# Building a minibinder against a grass glutathione transferase, step by step

The target is a glutathione transferase from the grass family (Poaceae), possibly one domain of it.

Target sequence: MAVKVYGWTISPFVSRVLLCLEEAGVDYELVSMSRDTGDHRHPDHLARNPFGEVPVLEDGDLTLFESRAIARHVLRKYKPELLGSGSLEQSAMVDMWVEVEAHRMEPLAGAIAVECIVAPVLHGRERNQAVVDENVEKLKKVLEVYEARLA

Starting binder sequence: MSEELKLIPILLPEAIVLLSRYFPDKSEEEIEEIAIDAFIESMNASPEEYKELVREAVEFLRKRR

A model of the two together, with the target as the first chain:
Amino acid sequence: MAVKVYGWTISPFVSRVLLCLEEAGVDYELVSMSRDTGDHRHPDHLARNPFGEVPVLEDGDLTLFESRAIARHVLRKYKPELLGSGSLEQSAMVDMWVEVEAHRMEPLAGAIAVECIVAPVLHGRERNQAVVDENVEKLKKVLEVYEARLA
Amino acid sequence: MSEELKLIPILLPEAIVLLSRYFPDKSEEEIEEIAIDAFIESMNASPEEYKELVREAVEFLRKRR
Repeated sequence: MAVKVYGWTISPFVSRVLLCLEEAGVDYELVSMSRDTGDHRHPDHLARNPFGEVPVLEDGDLTLFESRAIARHVLRKYKPELLGSGSLEQSAMVDMWVEVEAHRMEPLAGAIAVECIVAPVLHGRERNQAVVDENVEKLKKVLEVYEARLA
Repeated sequence: MSEELKLIPILLPEAIVLLSRYFPDKSEEEIEEIAIDAFIESMNASPEEYKELVREAVEFLRKRR
């Protein structure tokens, strides 16, 4: 009956799911998988997620992949107020900003993190500063939209 | 509104940009160093240590509401 999350550390997608579970106060097990030994490509995991990716959540008989879908499930079930459950209009607004994050923020921030953290730490490669600068400029424009909305 | 924006938590990989908003007294170099150290700590964490780091992050965010 416990919620299980299959994944590994250092994945922001796994962290997204864990943050939602902790915010909702849900007991869960992090079932640790190894990227280095290819656990995500093992037939047992491909049966859970045909794309061979993490995270995967098991909640009773339900098996889900896609970290944002998992996050919505956790919050719908365990803390729906965070999804704007008070009205259809508020829920639609929450959905809209989730799509903004997914399509307009994550790709930019991900490119910055790859060059500034992943490349030097995991691959011993100097960052590509041009990629960093380009994505920082684009991300600043997205954040200006967020600030205008909050003002 | 701020409650709904908690679900667009500024998860990795946005950390560098957003840490400068939470810590305006730190340079970009200091923020980058913090992010790299946190990444290395997460890389070496056991599942239980990682869950504790996530729990600490939730408590940190609640205090900043």

All structures and outcomes here are computed, not measured: each mutation was judged by how a structure prediction model rated its interface against that of the parent, the best design so far.

1. The first mutation put arginine in place of Lys51, in the binder's helix 4. The starting binder had no reliable predicted placement on the target, so the contacts of Lys51 could not be read. Consider this swap of one positive side chain for another: it was predicted to worsen binding. The starting binder remained the parent. The variant had no trustworthy placement either, so the contacts do not explain the result.

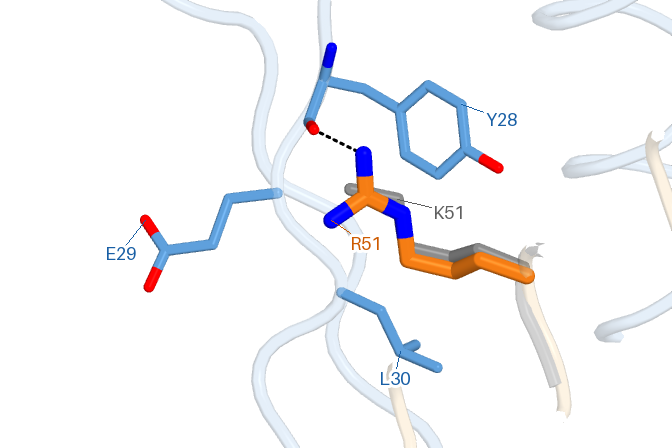
Arginine (orange) in place of the binder's Lys51 (gray), near the target's Tyr28, Glu29 and Leu30 (blue). Each close-up shows one of several predicted models, with close polar atoms joined by dashes; the text goes by what most predictions agree on, which may be fewer bonds.

2. Next came arginine in place of Ile36, in helix 3 of the binder. Again, the old residue's contacts could not be read. The arginine mutant was expected to bind the target more avidly than the parent, and it became the new parent. The model now placed the binder with confidence. The side chain of Arg36 hydrogen-bonded to the backbone of the target's Cys116 and lay against its Ile117, Pro120 and Val121. Arginine probably suits this spot because it pairs a charged, hydrogen-bonding end with a long carbon chain that can rest on nonpolar neighbors.

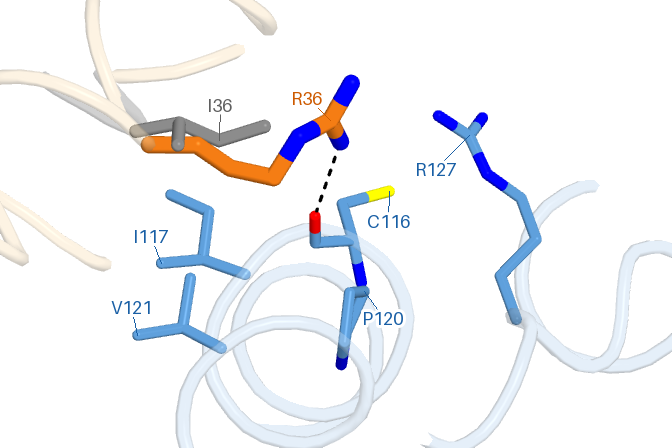
Arginine in place of the binder's Ile36, with the target's Cys116, Ile117, Pro120, Val121 and Arg127.

3. This step placed methionine in place of Phe39, also in helix 3. In the parent, Phe39 sat among five nonpolar target residues: Ile10, Ile117, Val118, Val121 and Leu122. The model suggested that the mutation left affinity for the target lower than before, so the parent was kept. The confident placement was lost, and with it any readable contacts. Methionine is nonpolar too, so the likely loss is the broad aromatic ring that filled this greasy patch.

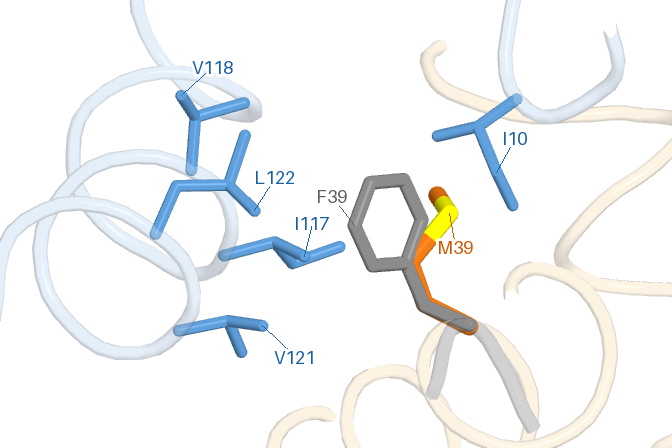
Methionine in place of the binder's Phe39, with the target's Ile10, Ile117, Val118, Val121 and Leu122.

4. Here leucine went in place of Ala57, in helix 4, where the small alanine only grazed the target's Leu19. The predicted affinity of the leucine variant, set against the parent, came out about even, and the parent stayed. Leu57 did pack against Leu19, but the neighboring Val58 of the binder lost its own packing on that same residue. The gain and the loss may have cancelled.

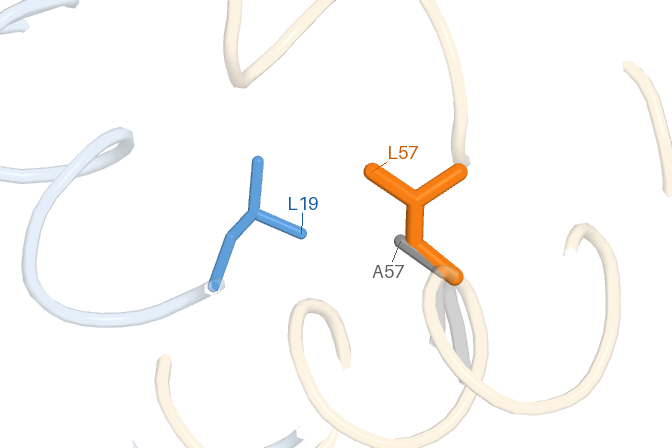
Leucine in place of the binder's Ala57, beside the target's Leu19.

5. The next mutation was glutamate in place of Tyr50, in helix 4. Tyr50 packed against the target's Thr9 and Leu18 and hydrogen-bonded to its Ser15. Introducing glutamate was predicted to lower the binder's affinity for the target by a large margin, and the parent was retained. No dependable placement survived. Glutamate has no aromatic ring to pack with, and its negative charge is probably a poor match for Leu18.

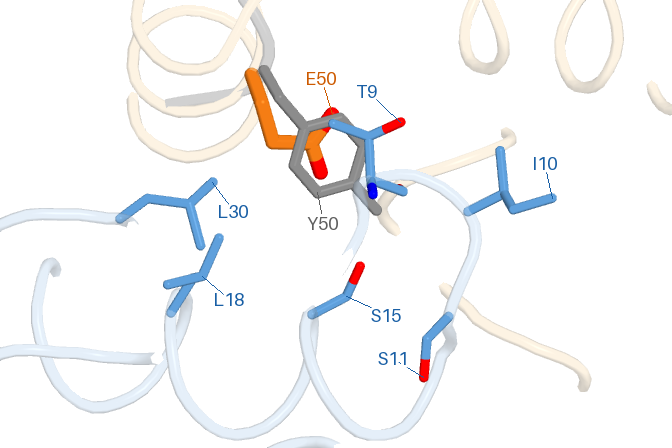
Glutamate in place of the binder's Tyr50, near the target's Thr9, Ser15, Leu18 and Leu30.

6. Glutamine was then tried in place of Ala35, in helix 3, where alanine packed against the target's Ile117. In comparison to the parent, the binder carrying glutamine showed almost no predicted change in affinity, and it was not carried forward. Gln35 made only a marginal contact with Ile117. Alanine is small and had little contact to lose, which may be why the swap cost so little.

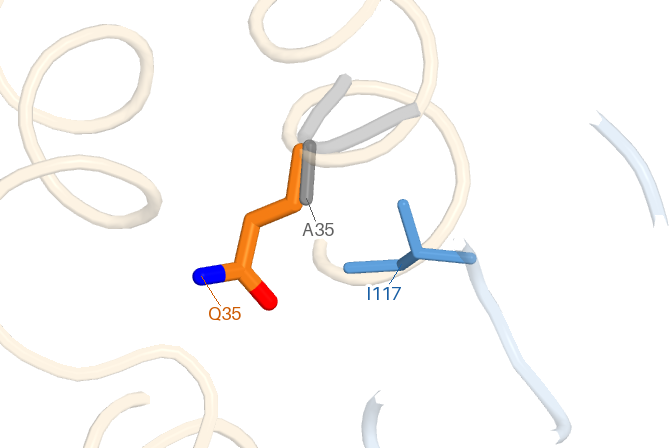
Glutamine in place of the binder's Ala35, near the target's Ile117.

7. This step put leucine in place of Glu14, in the loop before helix 2. Glu14 formed a salt bridge with the target's Arg16 but also sat close to Glu101, which carries the same negative charge. Consider this mutation, which was predicted to leave binding much as it was; the parent did not change. Leu14 found no lasting contact. Removing the glutamate gave up an attraction and a repulsion together, which may explain the near balance.

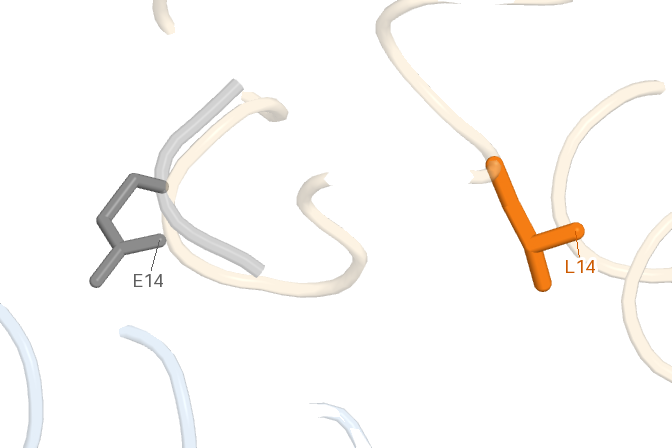
Leucine in place of the binder's Glu14, with the old binder laid onto the new pose and no target residue close enough to draw.

8. Threonine in place of Ile10, in helix 1, came next. Ile10 packed against the target's Leu19. The threonine mutant was expected to bind the target about as well as the parent, which was kept. Thr10 held no steady contact, and the binder's Pro13 also lost its packing on the target's Pro12. Those losses would suggest weaker binding, so the contacts do not account for the even result.

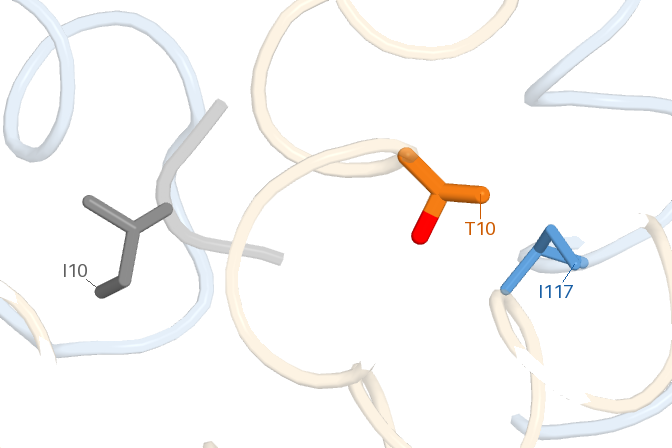
Threonine in place of the binder's Ile10, with the old binder laid onto the new pose near the target's Ile117.

9. Four mutations were made together: isoleucine in place of Leu12, glutamine in place of Glu14, histidine in place of Phe39 and alanine in place of Arg55. Leu12 only brushed the target's Pro12 and Ile117. Glu14 and Phe39 had the contacts already described, and Arg55, in helix 4, packed against the target's Glu22 and formed a salt bridge with it. The model suggested that the set left affinity lower than before, so the parent stayed. The confident placement disappeared. Losing both the ring at 39 and the charge at 55 may have hurt, but this step cannot divide the blame.

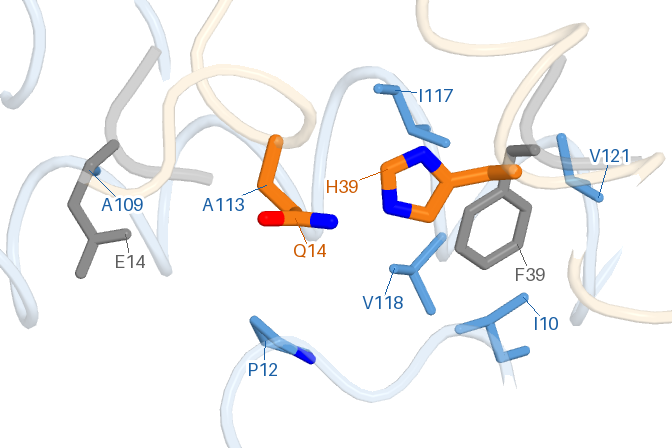
Glutamine in place of Glu14 and histidine in place of Phe39, laid onto the earlier design's pose near the target's Ile10, Pro12, Ala109, Ile117 and Val121.

10. Position 50 was revisited with leucine in place of Tyr50, whose contacts with the target's Thr9, Leu18 and Ser15 were unchanged in the parent. The predicted affinity of the leucine variant, set against the parent, came out behind, and the parent was kept. Again no reliable placement remained. Leucine is nonpolar but has neither tyrosine's ring nor its hydroxyl, so greasiness alone is probably not enough here.

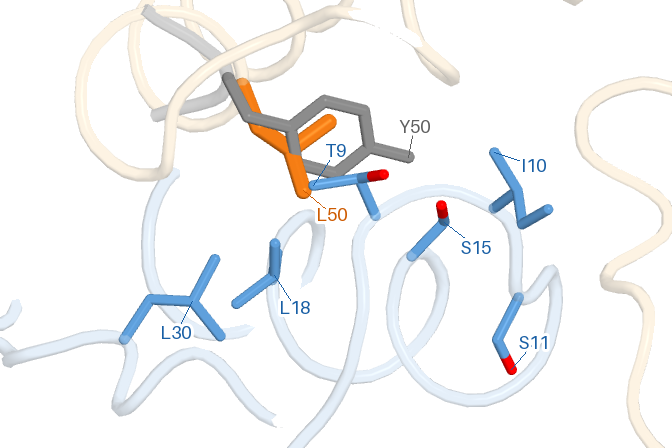
Leucine in place of the binder's Tyr50, near the target's Thr9, Ser15, Leu18 and Leu30.

11. Next, tyrosine was placed in place of Val54, in helix 4. Val54 packed against the target's Leu18, Leu19 and Glu22. Introducing tyrosine was predicted to lower the binder's affinity for the target, and the parent held its place. The model no longer gave a dependable placement. Tyrosine is far bulkier than valine, and there may simply be no room for it.

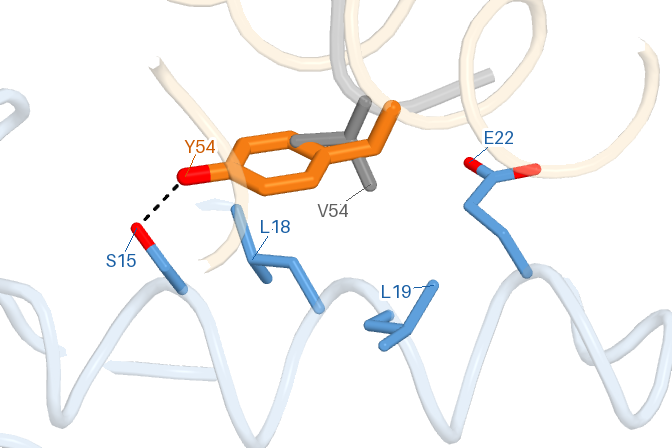
Tyrosine in place of the binder's Val54, near the target's Ser15, Leu18, Leu19 and Glu22.

12. Another set of four followed: methionine in place of Leu12, lysine in place of Leu18, methionine in place of Phe39 and glutamine in place of Arg55. Leu18, in helix 2, had no steady contact with the target; the other three had the contacts given in step 9. In comparison to the parent, this binder showed a predicted loss of affinity, and the parent stayed. No confident placement was left to read. Methionine at 39 had also looked worse alone in step 3, so it probably contributed; the other shares are unknown.

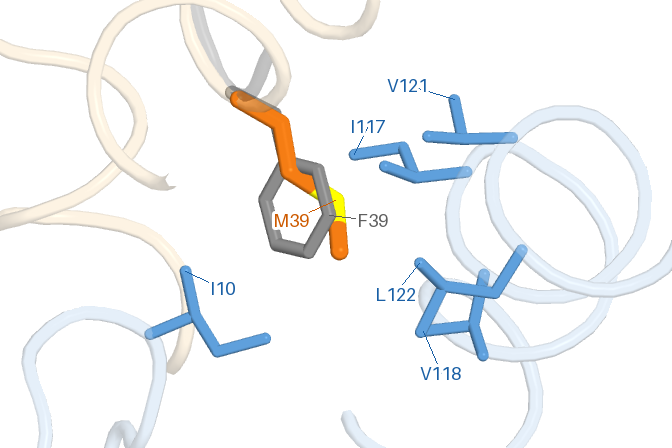
Methionine in place of the binder's Phe39, with the target's Ile10, Ile117, Val118, Val121 and Leu122.

13. This step tested phenylalanine in place of Arg55 alone. Arg55 still packed against the target's Glu22 and paired with its charge. Consider this mutation, which was predicted to worsen binding severely; the parent was unchanged. The placement was lost. Phenylalanine carries no charge to pair with Glu22, which is the likeliest reason.

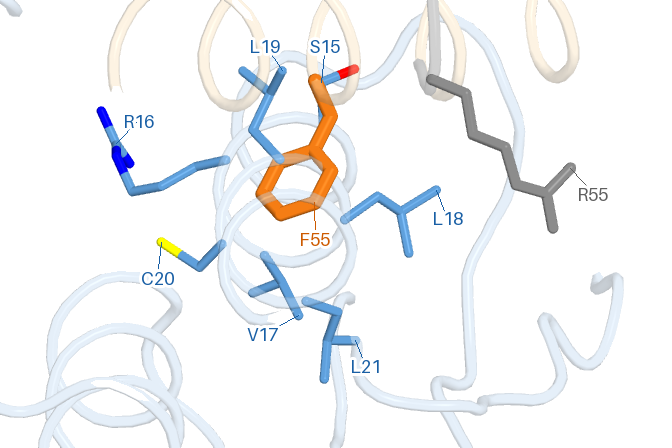
Phenylalanine in place of the binder's Arg55, laid onto the earlier design's pose near the target's Ser15, Leu18 and Leu19.

14. Leucine then went in place of Ser42, in helix 3, where the binder's backbone hydrogen-bonded to the target's Thr9. The leucine mutant was expected to bind the target more avidly than the parent, and it became the new parent. The backbone hydrogen bond remained, and Leu42 also packed against Thr9. Elsewhere, the binder's Tyr50 gained packing on Val14 and a hydrogen bond to the backbone of Ser15, while Glu14 exchanged its salt bridge with Arg16 for packing on Ala109. The larger nonpolar side chain probably helped by covering more of the target.

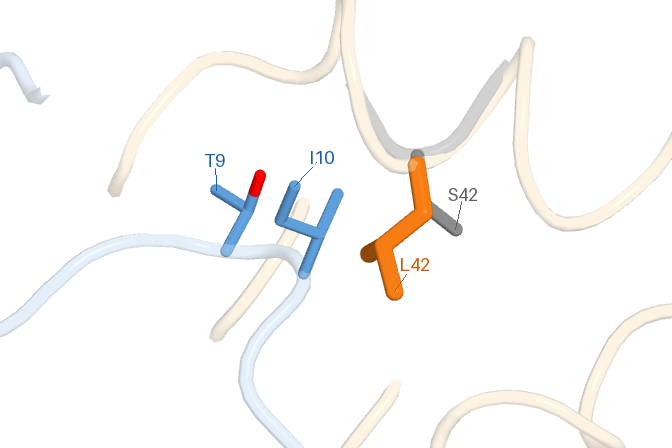
Leucine in place of the binder's Ser42, with the target's Thr9 and Ile10.

15. Four mutations came together: methionine in place of Leu18, tyrosine in place of Arg21, serine in place of Ala57 and arginine in place of Val58. In the new parent, Leu18 packed against the target's Leu143, Arg21 formed a salt bridge with Glu147, Ala57 grazed Leu19, and Val58 packed against Glu22. The model suggested that the set left affinity lower than before, and the parent stayed. Arg58 gained a salt bridge with the target's Glu23, but the other three new residues held no steady contact, and the binder's Leu42 lost its packing on Thr9. The new charge pair evidently did not make up for the rest, though no single mutation can be blamed.

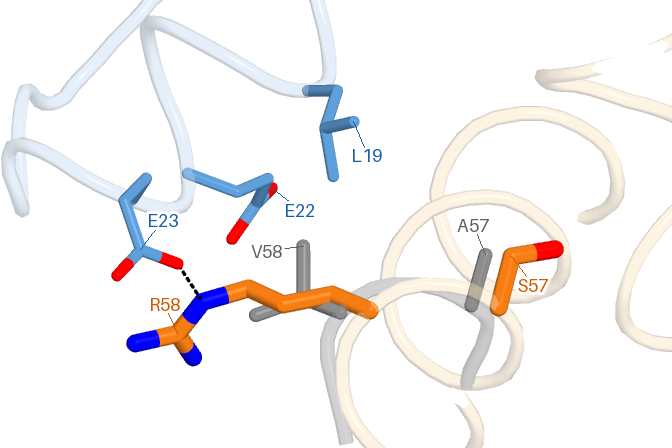
Arginine in place of Val58 and serine in place of Ala57, with the target's Leu19, Glu22 and Glu23.

16. The next set was phenylalanine in place of Val17, asparagine in place of Arg21, histidine in place of Ile40 and lysine in place of Tyr50. Val17 packed against the target's Val136, Arg21 paired with Glu147, and Ile40 packed against Val121. Tyr50 packed against Thr9, Val14, Leu18 and Leu30 and hydrogen-bonded to Ser15. The predicted affinity of this variant, set against the parent, came out behind, and the parent was kept. Phe17 moved to Leu143, Asn21 lost its salt bridge, and His40 kept Val121. Lys50 kept several contacts but not the one with Val14. The lost charge pair and the lost ring are both plausible causes, and they cannot be separated.

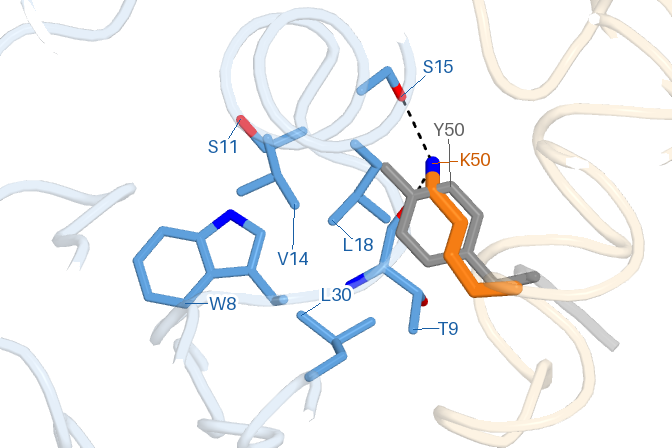
Lysine in place of the binder's Tyr50, near the target's Thr9, Val14, Ser15, Leu18 and Leu30.

17. Position 42 returned with arginine in place of Leu42, which packed against the target's Thr9 while its backbone hydrogen-bonded there. Introducing arginine was predicted to lower the binder's affinity for the target, so the parent remained. Arg42 kept the backbone hydrogen bond, and its side chain reached the backbone of Ile10 and packed on that residue. Yet the binder's Ile10, Arg36 and Tyr50 each lost a packing contact, which may outweigh the gain.

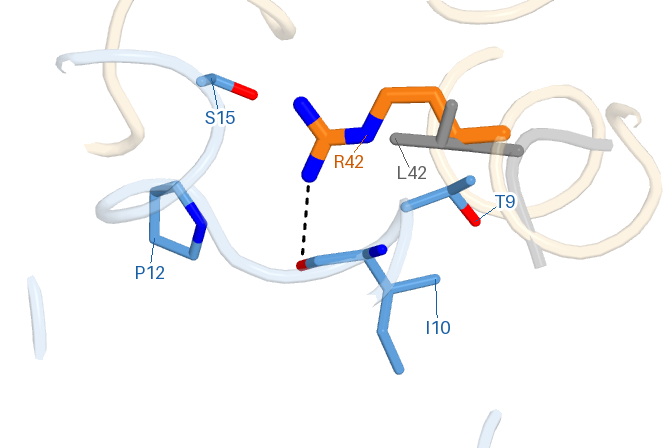
Arginine in place of the binder's Leu42, near the target's Thr9, Ile10, Pro12 and Ser15.

18. Four mutations followed: threonine in place of Leu12, asparagine in place of Pro13, proline in place of Ile16 and serine in place of Arg65. Leu12 had no steady contact, Pro13 packed against the target's Pro12, Ile16 packed against Ile117, and Arg65 formed a salt bridge with Glu23. In comparison to the parent, this binder showed a predicted gain in affinity, and it became the new parent. The contacts barely explain why: Asn13 still packed on Pro12, Thr12 and Pro16 made only marginal contacts, and Ser65 made none. The credit belongs to the set, not to any one member.

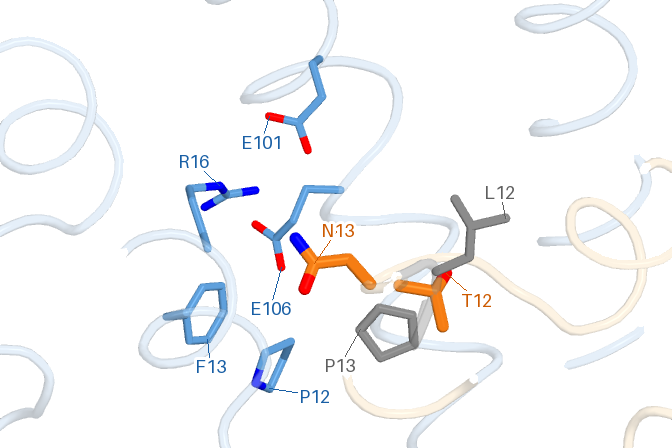
Asparagine in place of Pro13 and threonine in place of Leu12, near the target's Pro12, Phe13, Arg16, Glu101 and Glu106.

19. The last mutation was tyrosine in place of Glu14, which by now only skimmed the target's Ala109. Consider this change, which was predicted to improve binding, and which was carried forward. Tyr14 hydrogen-bonded to the target's Glu101 and to the backbone of Glu106, and packed against Met105, Glu106 and Ala109. The binder's Asn13 also gained a hydrogen bond to Glu106. Tyrosine probably suits this acidic stretch because it is uncharged, can hydrogen-bond and has a ring to pack with.

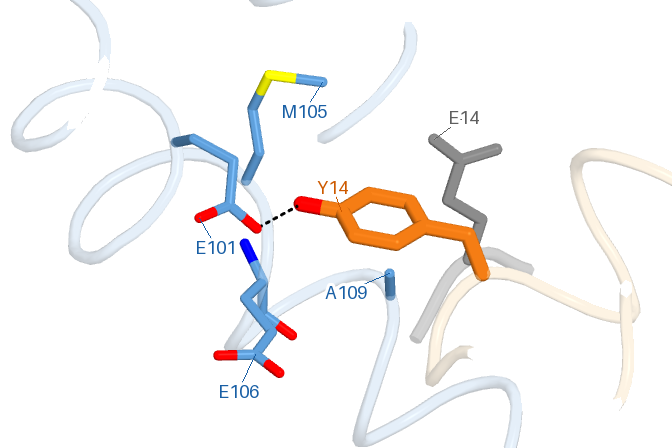
Tyrosine in place of the binder's Glu14, with the target's Glu101, Met105, Glu106 and Ala109.

The step 19 binder was the best overall, with a predicted interface rated far better than that of the start.

Final binder sequence: MSEELKLIPILTNYAPVLLSRYFPDKSEEEIEEIARDAFIELMNASPEEYKELVREAVEFLRKRS

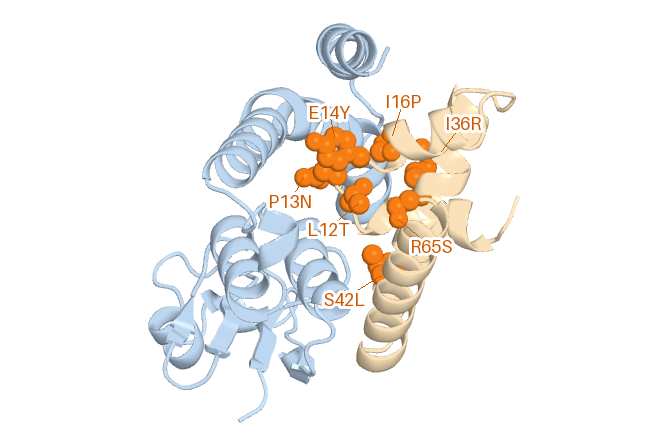
The whole final complex, with the target in pale blue, the binder in pale orange and the side chains that differ from the start as orange spheres.

What does this target want from a binder? In helix 3, the predictions favor a large aromatic residue at 39, set among the target's Ile10, Ile117, Val118, Val121 and Leu122; methionine was worse there. They favor arginine at 36, reaching the backbone of Cys116, and leucine at 42, against Thr9, over both serine and arginine.

In helix 4, they favor tyrosine at 50, where a ring and a hydrogen-bonding group work side by side. Leucine looked worse and glutamate much worse, while lysine was tried only within a losing set. Position 54 calls for a compact nonpolar side chain such as valine, since tyrosine was worse. Position 55 calls for a positive charge facing Glu22. Lysine at 51 was better than arginine, for reasons the contacts leave open.

In the loop before helix 2, tyrosine at 14 suits the stretch around Glu101 and Glu106, whereas leucine there did no better than glutamate. The changes at 12, 13, 16 and 65 helped as a group, so none is a rule by itself. Positions 10, 35 and 57 tolerated the single changes tried in an earlier parent.

The things to avoid are a negative charge at 50 or beside Glu101, the loss of the charge at 55, and extra bulk at 54. A new contact is also no guarantee: leucine at 57 and arginine at 42 each gained one while neighboring residues lost theirs.